# Antibody substitutions against the FAD-binding protein C1783.01

The target was the uncharacterized FAD-binding protein C1783.01 of *Schizosaccharomyces pombe*, possibly a single domain of it.

Target sequence: YGIFAAPILDVRVLTNPGAVKRTYNLCLDISKYPLLEGKDWKIGGSFGIMPPNSDAEVLHLAHLLKIPQHELYVTKVLRTNGGRWPTIWGEDKPRCLYTSLYHIFKWCSDFISKPPTKSLIRLLAEHTLNPVEKSVLLALSDFRQDESYCRICTQSCVTLPDILEAFPSCHPPVDHLISALPQLMPRWYSISNDPSLANKRLEMAFTVQEYHSPNGQSRTGICTGFLEDLALAFLKARHDGSLANKKFTVPMFRGVQQNPFAK

Starting antibody Fv: VH: EVQLVQSGAEVKKPGESLRISCKGSGYTFTGYYMHWVRQAPGQGLEWMGGISPNSGGTGYNQKFKGRVTISADKSISTAYLQWSSLKASDTAMYYCARSYDLGYEQSWFDPWGQGTLVTVSS VL: AIQLTQSPSSLSASVGDRVTITCSATQSLSYMHWYLQKPGQSPQLLIYLGSDRASGVPDRFSGSGSGTDFTLKISRVEAEDVGVYYCMQSYRYPWTFGQGTKVEIK

In silico complex, binder last:
């Protein structure tokens, strides 16, 4: 299945007064979802959401990599599968993609939700001019010891942008960087209603995942943060009476899953 | 035309129970949160807690937890604030206020009830 | 809990004066909400979501700010603007108000 842009029909705030965590219910219009014969929506089934990185994070990364704004949006021809740009779902035939660095960072590369790998840090060290900065990056990537890497990168929730800020003499080639970055992966959610009984409407609930950066700033998970931003914008537009002038969609796809509780 | 109408002023003695009410009209009662805000004489505003009338879920400012109970009867569009045992320090003006259900940071009070003055004296 | 500190605590203005009230938060916020409590009345919404005026609020009232510092301005004060102004945050529970700014008209 391809990714479907499901319109948001309704948002309900599920968060009780005084709650520490924020929870929402989304109602999605799946009436135009392309179904394969014999595969329909089931209560208790799953579906995937493809969360993009925020524009703020993409523009910040581009700034740190010193990518000129005009070059960020230039359409390039990229070869997939067996080249530099494998597909998210393991597409096995090479094809040409007409895309930009913006689109790759927005939809394809995970530079936020996971700490950089030791191999990525070694690539960064190889392209770092300051000898002191280089030696620190080499120590972090050292396969003979994990203690510094675990403490600094994993336990402190360090991201690629955090490293690029801390090591200003690091100038990796962008195409090498993109090849080394993991792909953005879908996040999976359970269907909480029966869409066949609910006029092809899919309901789901989510709780915002919060964590803290190394300098103590609050950050949200990529998918639940993306969903919250949409939910807040929808609620504001409905309140302001501007809902008809705006389009709110969730990029999603159907999971194929038997109900494990068979009731 | 959205209105919150509160019950009348109360004069009570320490140790007595009290329930004051707030009736909403001109809107779908279960689509919004209802909150209680306290204003002690000559003092500022203090959020006490709130309720989702649809789910019955409540939350309290820790300062008032265990001192008051917030409830609602959605069949009559009415929220309640209740004490089991009043203290002289409970003398204050009490407002109900509706909040918009617009999520994180996007909540504010509109409208407010007219207030219920509660006087607790021996 | 997030503390909100208003400045000044009180002021006296003449009709036509410009009035500025500030609200400082102990944490960074996206939005501030503002209320006016006229003498003998319940509070009423003045500004929500930082800069949006409530229905019926004149355009002489404006809100601005971000981060930890927020401002309410009255461009030309009128006699009816007397009362206590409160800022409020809804970023984290418990929701909190500033201590209030009393505005008197000479």
């Amino acid at each position: 299945y391809g990714i479907f842009a499901a319109p948001i029909l309704d948002v309900r705030v599920l968060t009780n007064p005084g709650a520490v965590k924020r929870t929402y219910n989304l109602c999605l219009d799946i009436s135009k979802y392309p179904l394969l014969e014999g595969k329909d929506w089931k209560i208790g089934g799953s579906f995937g959401i493809m969360p993009p990185n925020s524009d703020a994070e993409v523009l910040h990364l581009a700034h740190l990599l010193k990518i000129p704004q005009h070059e960020l949006y230039v359409t390039k021809v990229l070869r997939t599968n067996g080249g530099r740009w494998p597909t998210i779902w393991g597409e096995d035939k090479p094809r040409c993609l007409y895309t930009s660095l913006y689109h790759i960072f927005k939809w394809c590369s995970d530079f936020i939700s996971k700490p950089p790998t030791k191999s990525l840090i070694r690539l960064l060290a190889e392209h770092t001019l300051n000898p002191v900065e280089k030696s620190v990056l080499l120590a972090l990537s050292d396969f003979r010891q994990d203690e510094s890497y675990c403490r600094i990168c994993t336990q402190s929730c360090v991201t690629l942008p955090d490293i690029l800020e801390a090591f200003p003499s690091c100038h990796p080639p962008v195409d090498h960087l993109i090849s080394a970055l993991p792909q953005l992966m879908p996040r999976w959610y359970s269907i909480s209603n029966d869409p066949s009984l609910a006029n092809k409407r899919l309901e789901m609930a989510f709780t915002v995942q919060e964590y803290h950066s190394p300098n103590g700033q609050s950050r949200t998970g990529i998918c639940t943060g993306f969903l919250e931003d949409l939910a807040l914008a929808f609620l504001k537009a409905r309140h302001d009476g501007s809902l008809a002038n705006k389009k709110f969609t969730v990029p999603m796809f159907r999971g194929v899953q038997q109900n494990p509780f068979a009731k | 035309e959205v209105q919150l109408v509160q019950s009348g002023a109360e004069v009570k003695k320490p140790g007595e129970s009290l329930r004051i009410s707030c009736k909403g009209s001109g809107y779908t009662f279960t689509g919004y949160y209802m909150h209680w805000v306290r204003q002690a004489p000559g003092q500022g505003l203090e959020w006490m807690g709130g309720i989702s009338p649809n789910s019955g879920g409540t939350g309290y400012n820790q300062k008032f937890k265990g001192r008051v109970t917030i409830s609602a009867d959605k069949s009559i569009s009415t929220a309640y604030l209740q004490w089991s045992s009043l203290k002289a320090s409970d003398t204050a003006m009490y407002y109900c206020a509706r909040s918009y259900d617009l999520g994180y940071e996007q909540s504010w009070f509109d409208p407010w009830g007219q207030g219920t003055l509660v006087t607790v004296s021996s | 809990a997030i503390q909100l500190t208003q400045s000044p605590s009180s002021l006296s203005a003449s009709v036509g004066d410009r009035v500025t009230i500030t609200c400082s938060a102990t944490q960074s916020l996206s939005y501030m909400h503002w209320y006016l409590q006229k003498p003998g009345q319940s509070p009423q919404l003045l500004i929500y979501l930082g800069s949006d005026r409530a229905s019926g609020v004149p355009d002489r009232f404006s809100g601005s700010g971000s981060g930890t510092d927020f401002t309410l301005k009255i461009s030309r004060v009128e006699a009816e603007d007397v009362g206590v102004y409160y800022c409020m945050q809804s970023y984290r529970y418990p929701w909190t108000f500033g201590q209030g700014t009393k505005v008197e008209i000479k």

The site on the target combined a strand and loop running from Val13 to Ala19, the nearby Arg22, Tyr24, Glu210 and Ser218, and a helical face from Glu228 to Asp240. Antibody residues are labelled heavy or light and numbered sequentially along each chain; unlabelled residues belong to the target. All structures and binding effects were computed, not measured, and however plausible they remain predictions.

## 1. Heavy Tyr33Asn / light Tyr93Met

Both substitutions replaced rings that lay against Pro17. Heavy Tyr33 also hydrogen-bonded to the Thr15 backbone, and light Tyr93 contacted Gly18. The mutant was predicted to bind far less strongly than the starting design, which remained the baseline. It could not be placed reliably on the target. The proline loop probably needed aromatic packing, although the two losses were not separated.

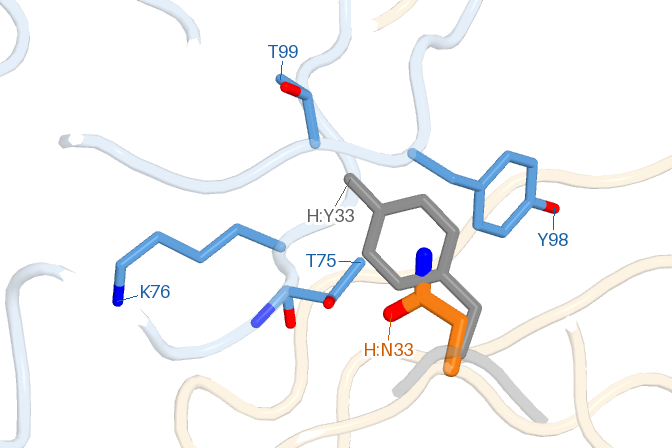
Heavy Tyr33Asn, with the baseline overlaid on the mutant's pose, showing the old side chain in gray, the new one in orange and target Thr75, Lys76, Tyr98 and Thr99 in blue. Here and below, any dashes link polar atoms that lie close in one sampled model; the text goes by what most predictions agree on, which may be fewer bonds.

## 2. Heavy Gly50Met/Leu102Met/Gly103Phe

Heavy Leu102 rested against Leu235 and His239. Heavy Gly50 grazed Pro17, and heavy Gly103 lay just within reach of Val13, Tyr24, Leu232 and Leu235. With these substitutions, the complex was predicted to be far less stable, and the baseline was kept. No dependable binding geometry emerged. Large side chains may not have fitted where the glycines approached the target, but no single substitution could be blamed.

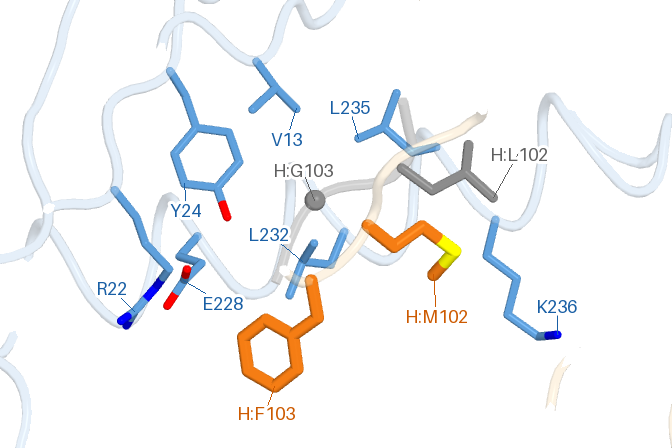
Heavy Leu102Met/Gly103Phe with target Val13, Arg22, Tyr24, Glu228, Leu232, Leu235 and Lys236.

## 3. Heavy Gly31Glu/Ser107Asn / light Tyr91Leu

None of the three original residues made a persistent contact with the target. The mutant was expected to bind about as well as the baseline and was not carried forward. The new side chains also stayed clear of the target, which probably explained the tolerance.

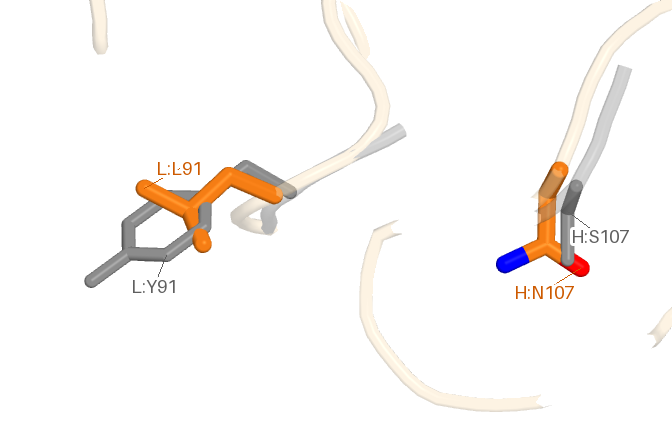
Light Tyr91Leu and heavy Ser107Asn, with no target residue near enough to draw.

## 4. Heavy Gly31Ser/Asn54Ser / light Tyr91Leu

These substitutions again replaced residues without lasting target contacts. Binding was predicted to be stronger than that of the baseline, and all three were carried forward. None of the new residues engaged the target consistently, so the contacts did not explain the gain or identify its source.

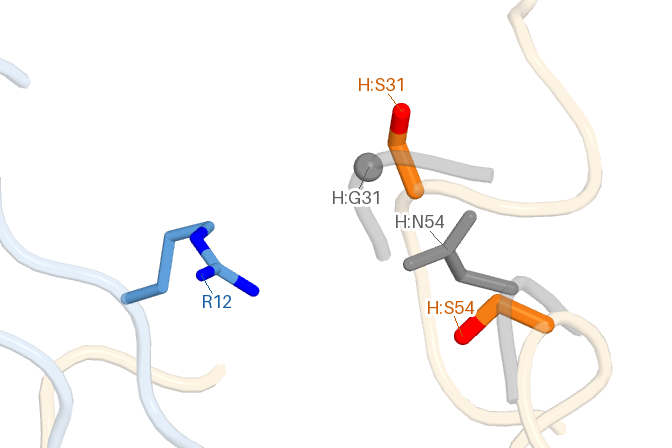
Heavy Gly31Ser/Asn54Ser with target Arg12.

## 5. Heavy Ser54Asn / light Gln27Arg

This mutant restored asparagine at heavy 54 and added a positive charge to CDR-L1. Neither outgoing residue held a steady contact. The modelled complex was less stable, and the baseline was retained. The new residues made no steady contacts either, but light Leu49 lost its packing against Lys236, and light Arg92 lost both its salt bridge to Glu210 and its proximity to Arg22. The effect may therefore have been indirect, through the seating of the light chain.

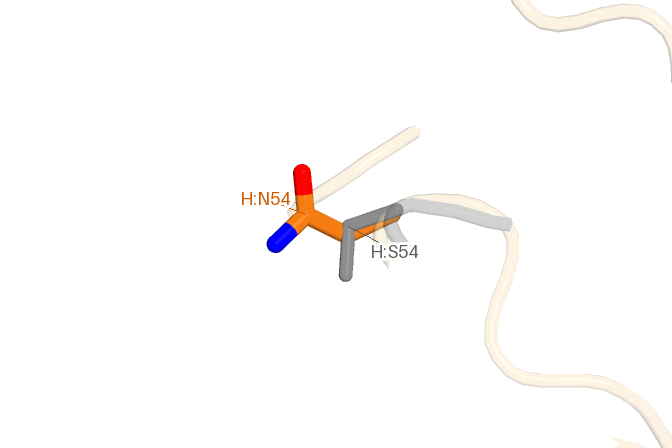
Heavy Ser54Asn, with no target residue within drawing range.

## 6. Heavy Tyr33Phe/Tyr104Leu

Heavy Tyr33 contacted Pro17 and hydrogen-bonded to the Thr15 backbone. Heavy Tyr104, in CDR-H3, lay against Arg22, Glu228 and Leu232, with its backbone hydrogen-bonded to Tyr24. The mutant was expected to bind far less tightly than the baseline and was dropped.

Heavy Phe33 kept the Pro17 packing but, lacking a hydroxyl, lost the hydrogen bond. Heavy Leu104 retained only Arg22. Packing gained elsewhere (heavy Asp101 with Val13, light Tyr31 with Lys236, light Tyr48 with His239) apparently did not compensate. Either substitution, or both, could have caused the decline.

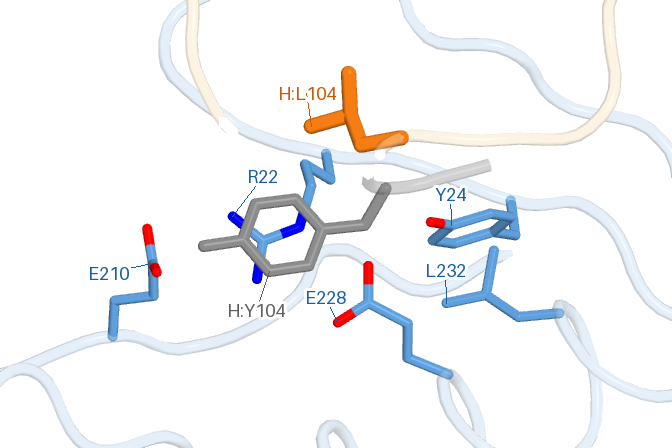
Heavy Tyr104Leu with target Arg22, Tyr24, Glu210, Glu228 and Leu232.

## 7. Heavy Tyr100His

Heavy Tyr100, in CDR-H3, packed against His239 on the target helix. The mutant was predicted to bind more strongly and became the baseline. Heavy His100 only brushed His239, so added contact did not account for the improvement. The smaller, more polar ring may have been easier to accommodate at this end of the site.

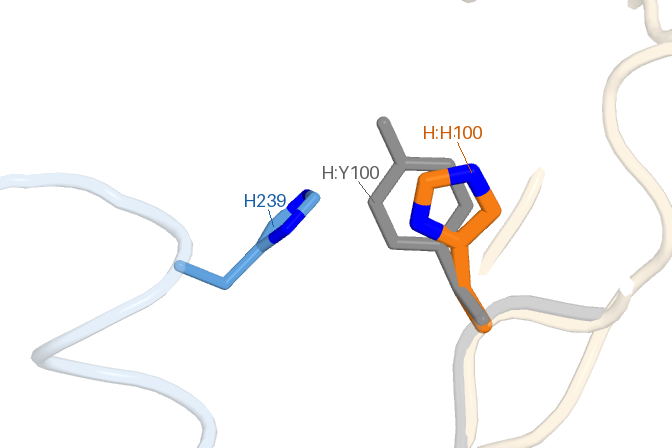
Heavy Tyr100His with target His239.

## 8. Heavy Gly59Val

Heavy Gly59, in CDR-H2, formed a main-chain hydrogen bond with the backbone of Pro17. With valine there, the complex was predicted to be far less stable, and glycine was kept. The mutant's position on the target was uncertain. A backbone pairing requires a close approach, which a branched side chain plausibly obstructed.

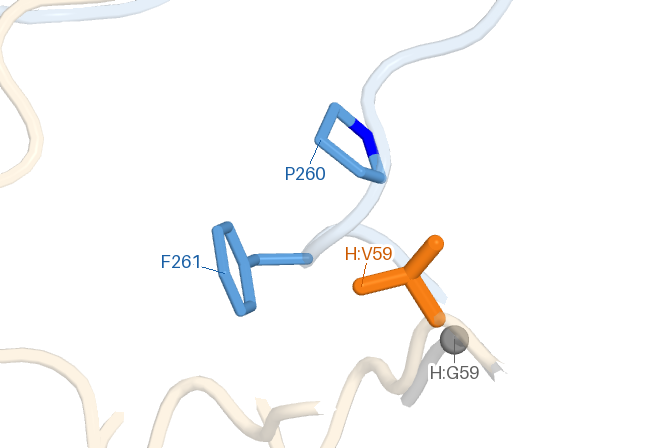
Heavy Gly59Val, with the baseline overlaid on the mutant's pose and target Pro260 and Phe261 drawn.

## 9. Heavy Tyr104Arg

In the current baseline, heavy Tyr104 contacted Arg22 and Leu232 and bonded to Tyr24 through its backbone. The mutant was expected to bind more tightly and became the new baseline.

Heavy Arg104 preserved those interactions, packed against Glu228 and formed a salt bridge with it. Its long side chain probably supplied the reach that leucine had lacked, along with a complementary charge. These gains appeared to outweigh the nearby positive charge of Arg22 and the loss of a hydrogen bond between light Tyr48 and His239.

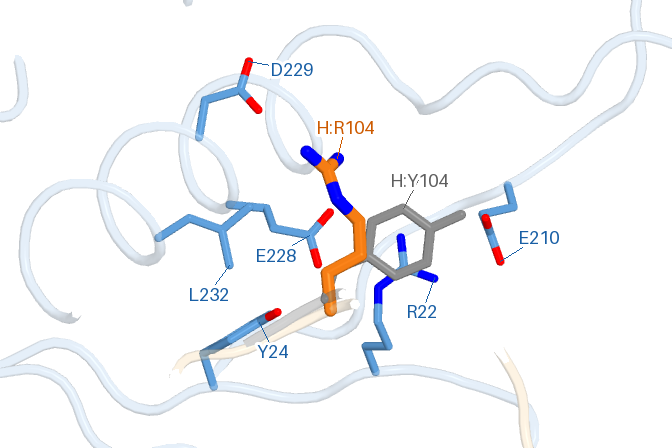
Heavy Tyr104Arg with target Arg22, Tyr24, Glu210, Glu228, Asp229 and Leu232.

## 10. Heavy Asp101Asn / light Leu91Tyr

Heavy Asp101 grazed Val13, while light Leu91 had no persistent contact. Predicted binding was about as strong as that of the baseline, which was kept. Heavy Asn101 packed against Val13 and hydrogen-bonded to the Thr15 backbone, light Tyr91 brushed Arg22, Glu210 and Ser218, and heavy His100 settled against His239. However, heavy Tyr33 lost its hydrogen bond to the Val13 backbone and its packing with Thr15, and heavy His35 lost Pro17. The gains and losses may have cancelled.

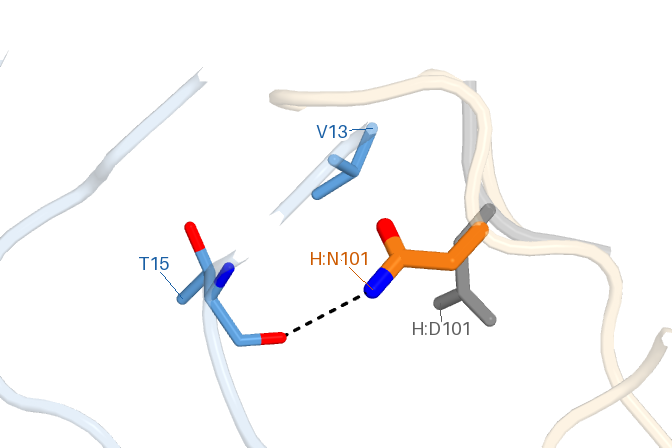
Heavy Asp101Asn with target Val13 and Thr15.

## 11. Heavy Asp101Asn / light Gln27Arg/Leu91Tyr

Of the outgoing residues, only heavy Asp101 reached the target, marginally, at Val13. The modelled complex was about as stable as before, leaving the baseline unchanged. Heavy Asn101 packed against Val13, light Arg27 grazed Ser218, and light Tyr91 grazed Arg22 and Glu210. Heavy Ser55 gained a hydrogen bond to Asn16, and the changes at heavy Tyr33, His35 and His100 recurred. The tolerance of light Arg27 here hinted that heavy Ser54 had mattered in mutant 5, although that position was never tested alone.

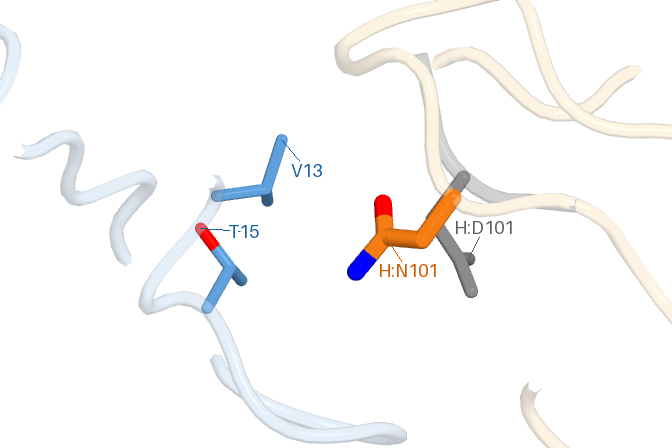
Heavy Asp101Asn beside target Val13 and Thr15.

## 12. Light Arg92Gln

Light Arg92, in CDR-L3, formed a salt bridge with Glu210 but also sat near the positive Arg22. The mutant was expected to bind about as well as the baseline, and arginine was retained. Light Gln92 made no lasting contact. Heavy Tyr33 gained packing with Asn16, and hydrogen bonds appeared from heavy Ser55 to Asn16 and from light Tyr48 to His239. Removing an attraction and a repulsion together probably cost little.

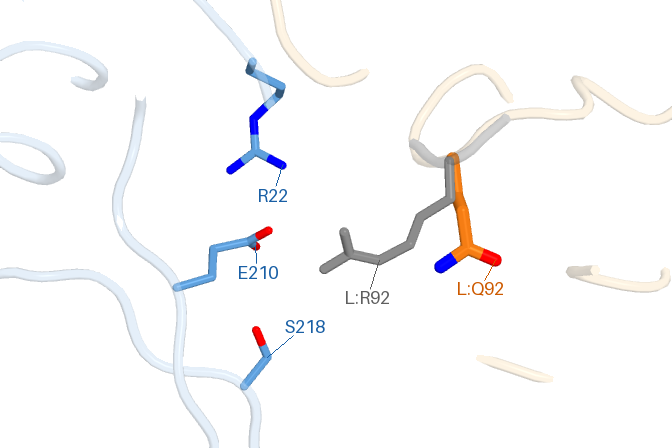
Light Arg92Gln with target Arg22, Glu210 and Ser218.

## 13. Heavy Asp101Asn

This mutant isolated the neutralization of heavy Asp101, which lay at the margin of Val13. Computed binding roughly matched the baseline, and the substitution was not adopted. Heavy Asn101 packed against Val13 and heavy Ser55 bonded to Asn16, while heavy Tyr33 and His35 lost the same contacts as in mutants 10 and 11. Asparagine thus seemed to redistribute contacts along the target loop without net benefit.

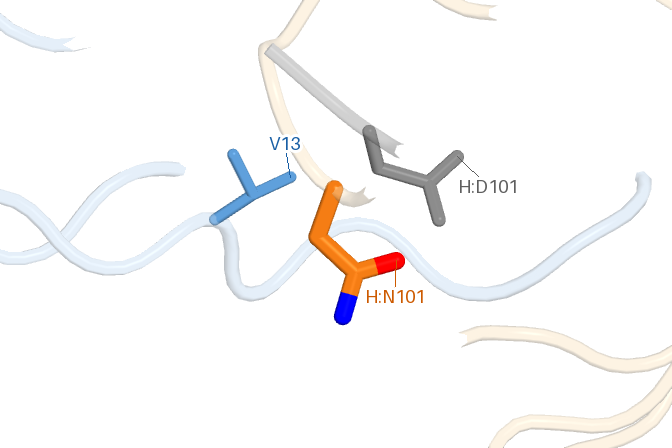
Heavy Asp101Asn with target Val13.

## 14. Heavy Gly59Asn/Leu102Val / light Arg92Tyr

Heavy Gly59 grazed Pro17 and Gly18, heavy Leu102 contacted Leu235 and His239, and light Arg92 paired with Glu210 near Arg22. With all three replaced, the complex was predicted to be far less stable, and the baseline stood. The mutant had no reliable placement. Crowding at heavy 59 would agree with mutant 8, but the shorter heavy Val102 or the aromatic light Tyr92 could also have contributed.

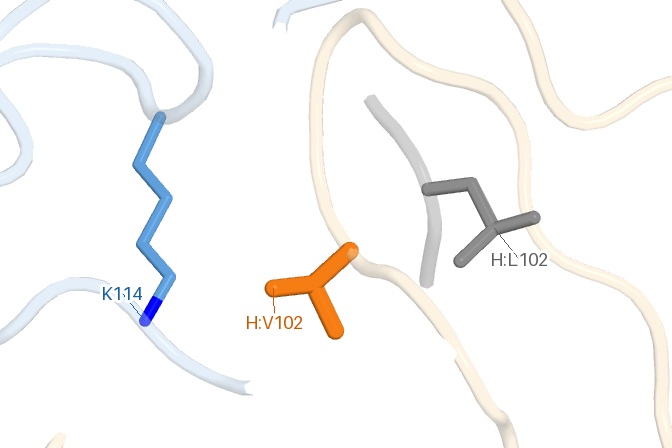
Heavy Leu102Val, with the baseline overlaid on the mutant's pose and target Lys114 drawn.

## Final design and target preferences

The best design was mutant 9, carrying heavy Gly31Ser/Asn54Ser/Tyr100His/Tyr104Arg and light Tyr91Leu. It was predicted to bind far better than the starting design, with moderate confidence in the modelled interface.

Final sequence: VH: EVQLVQSGAEVKKPGESLRISCKGSGYTFTSYYMHWVRQAPGQGLEWMGGISPSSGGTGYNQKFKGRVTISADKSISTAYLQWSSLKASDTAMYYCARSHDLGREQSWFDPWGQGTLVTVSS VL: AIQLTQSPSSLSASVGDRVTITCSATQSLSYMHWYLQKPGQSPQLLIYLGSDRASGVPDRFSGSGSGTDFTLKISRVEAEDVGVYYCMQSLRYPWTFGQGTKVEIK

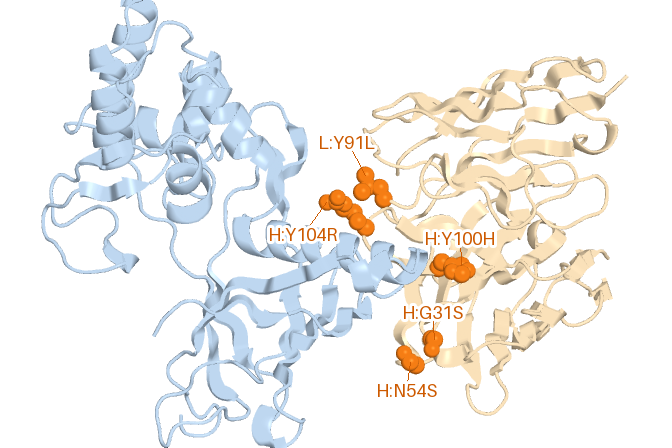
The final complex, with the target in pale blue, the antibody in pale orange and the side chains that differ from the start as orange spheres.

The predictions favored a binder that held both the Pro17 loop and the helix. At the loop, they favored rings at heavy Tyr33, heavy His35 and light Tyr93, with heavy Tyr33 also hydrogen-bonding to the target backbone. Along the helix, heavy Leu102, Gln106 and Trp108 covered Leu232, Leu235 and His239. Single substitutions supported histidine over tyrosine at heavy 100, and a long, positive side chain at heavy 104 to reach Glu228.

Charge appeared dispensable at heavy 101 and light 92. The predictions disfavored replacing heavy Gly59 and, on the weaker evidence of combined substitutions, adding bulk at heavy Gly50 and Gly103, shortening heavy 102 or 104, or removing the tyrosines around Pro17.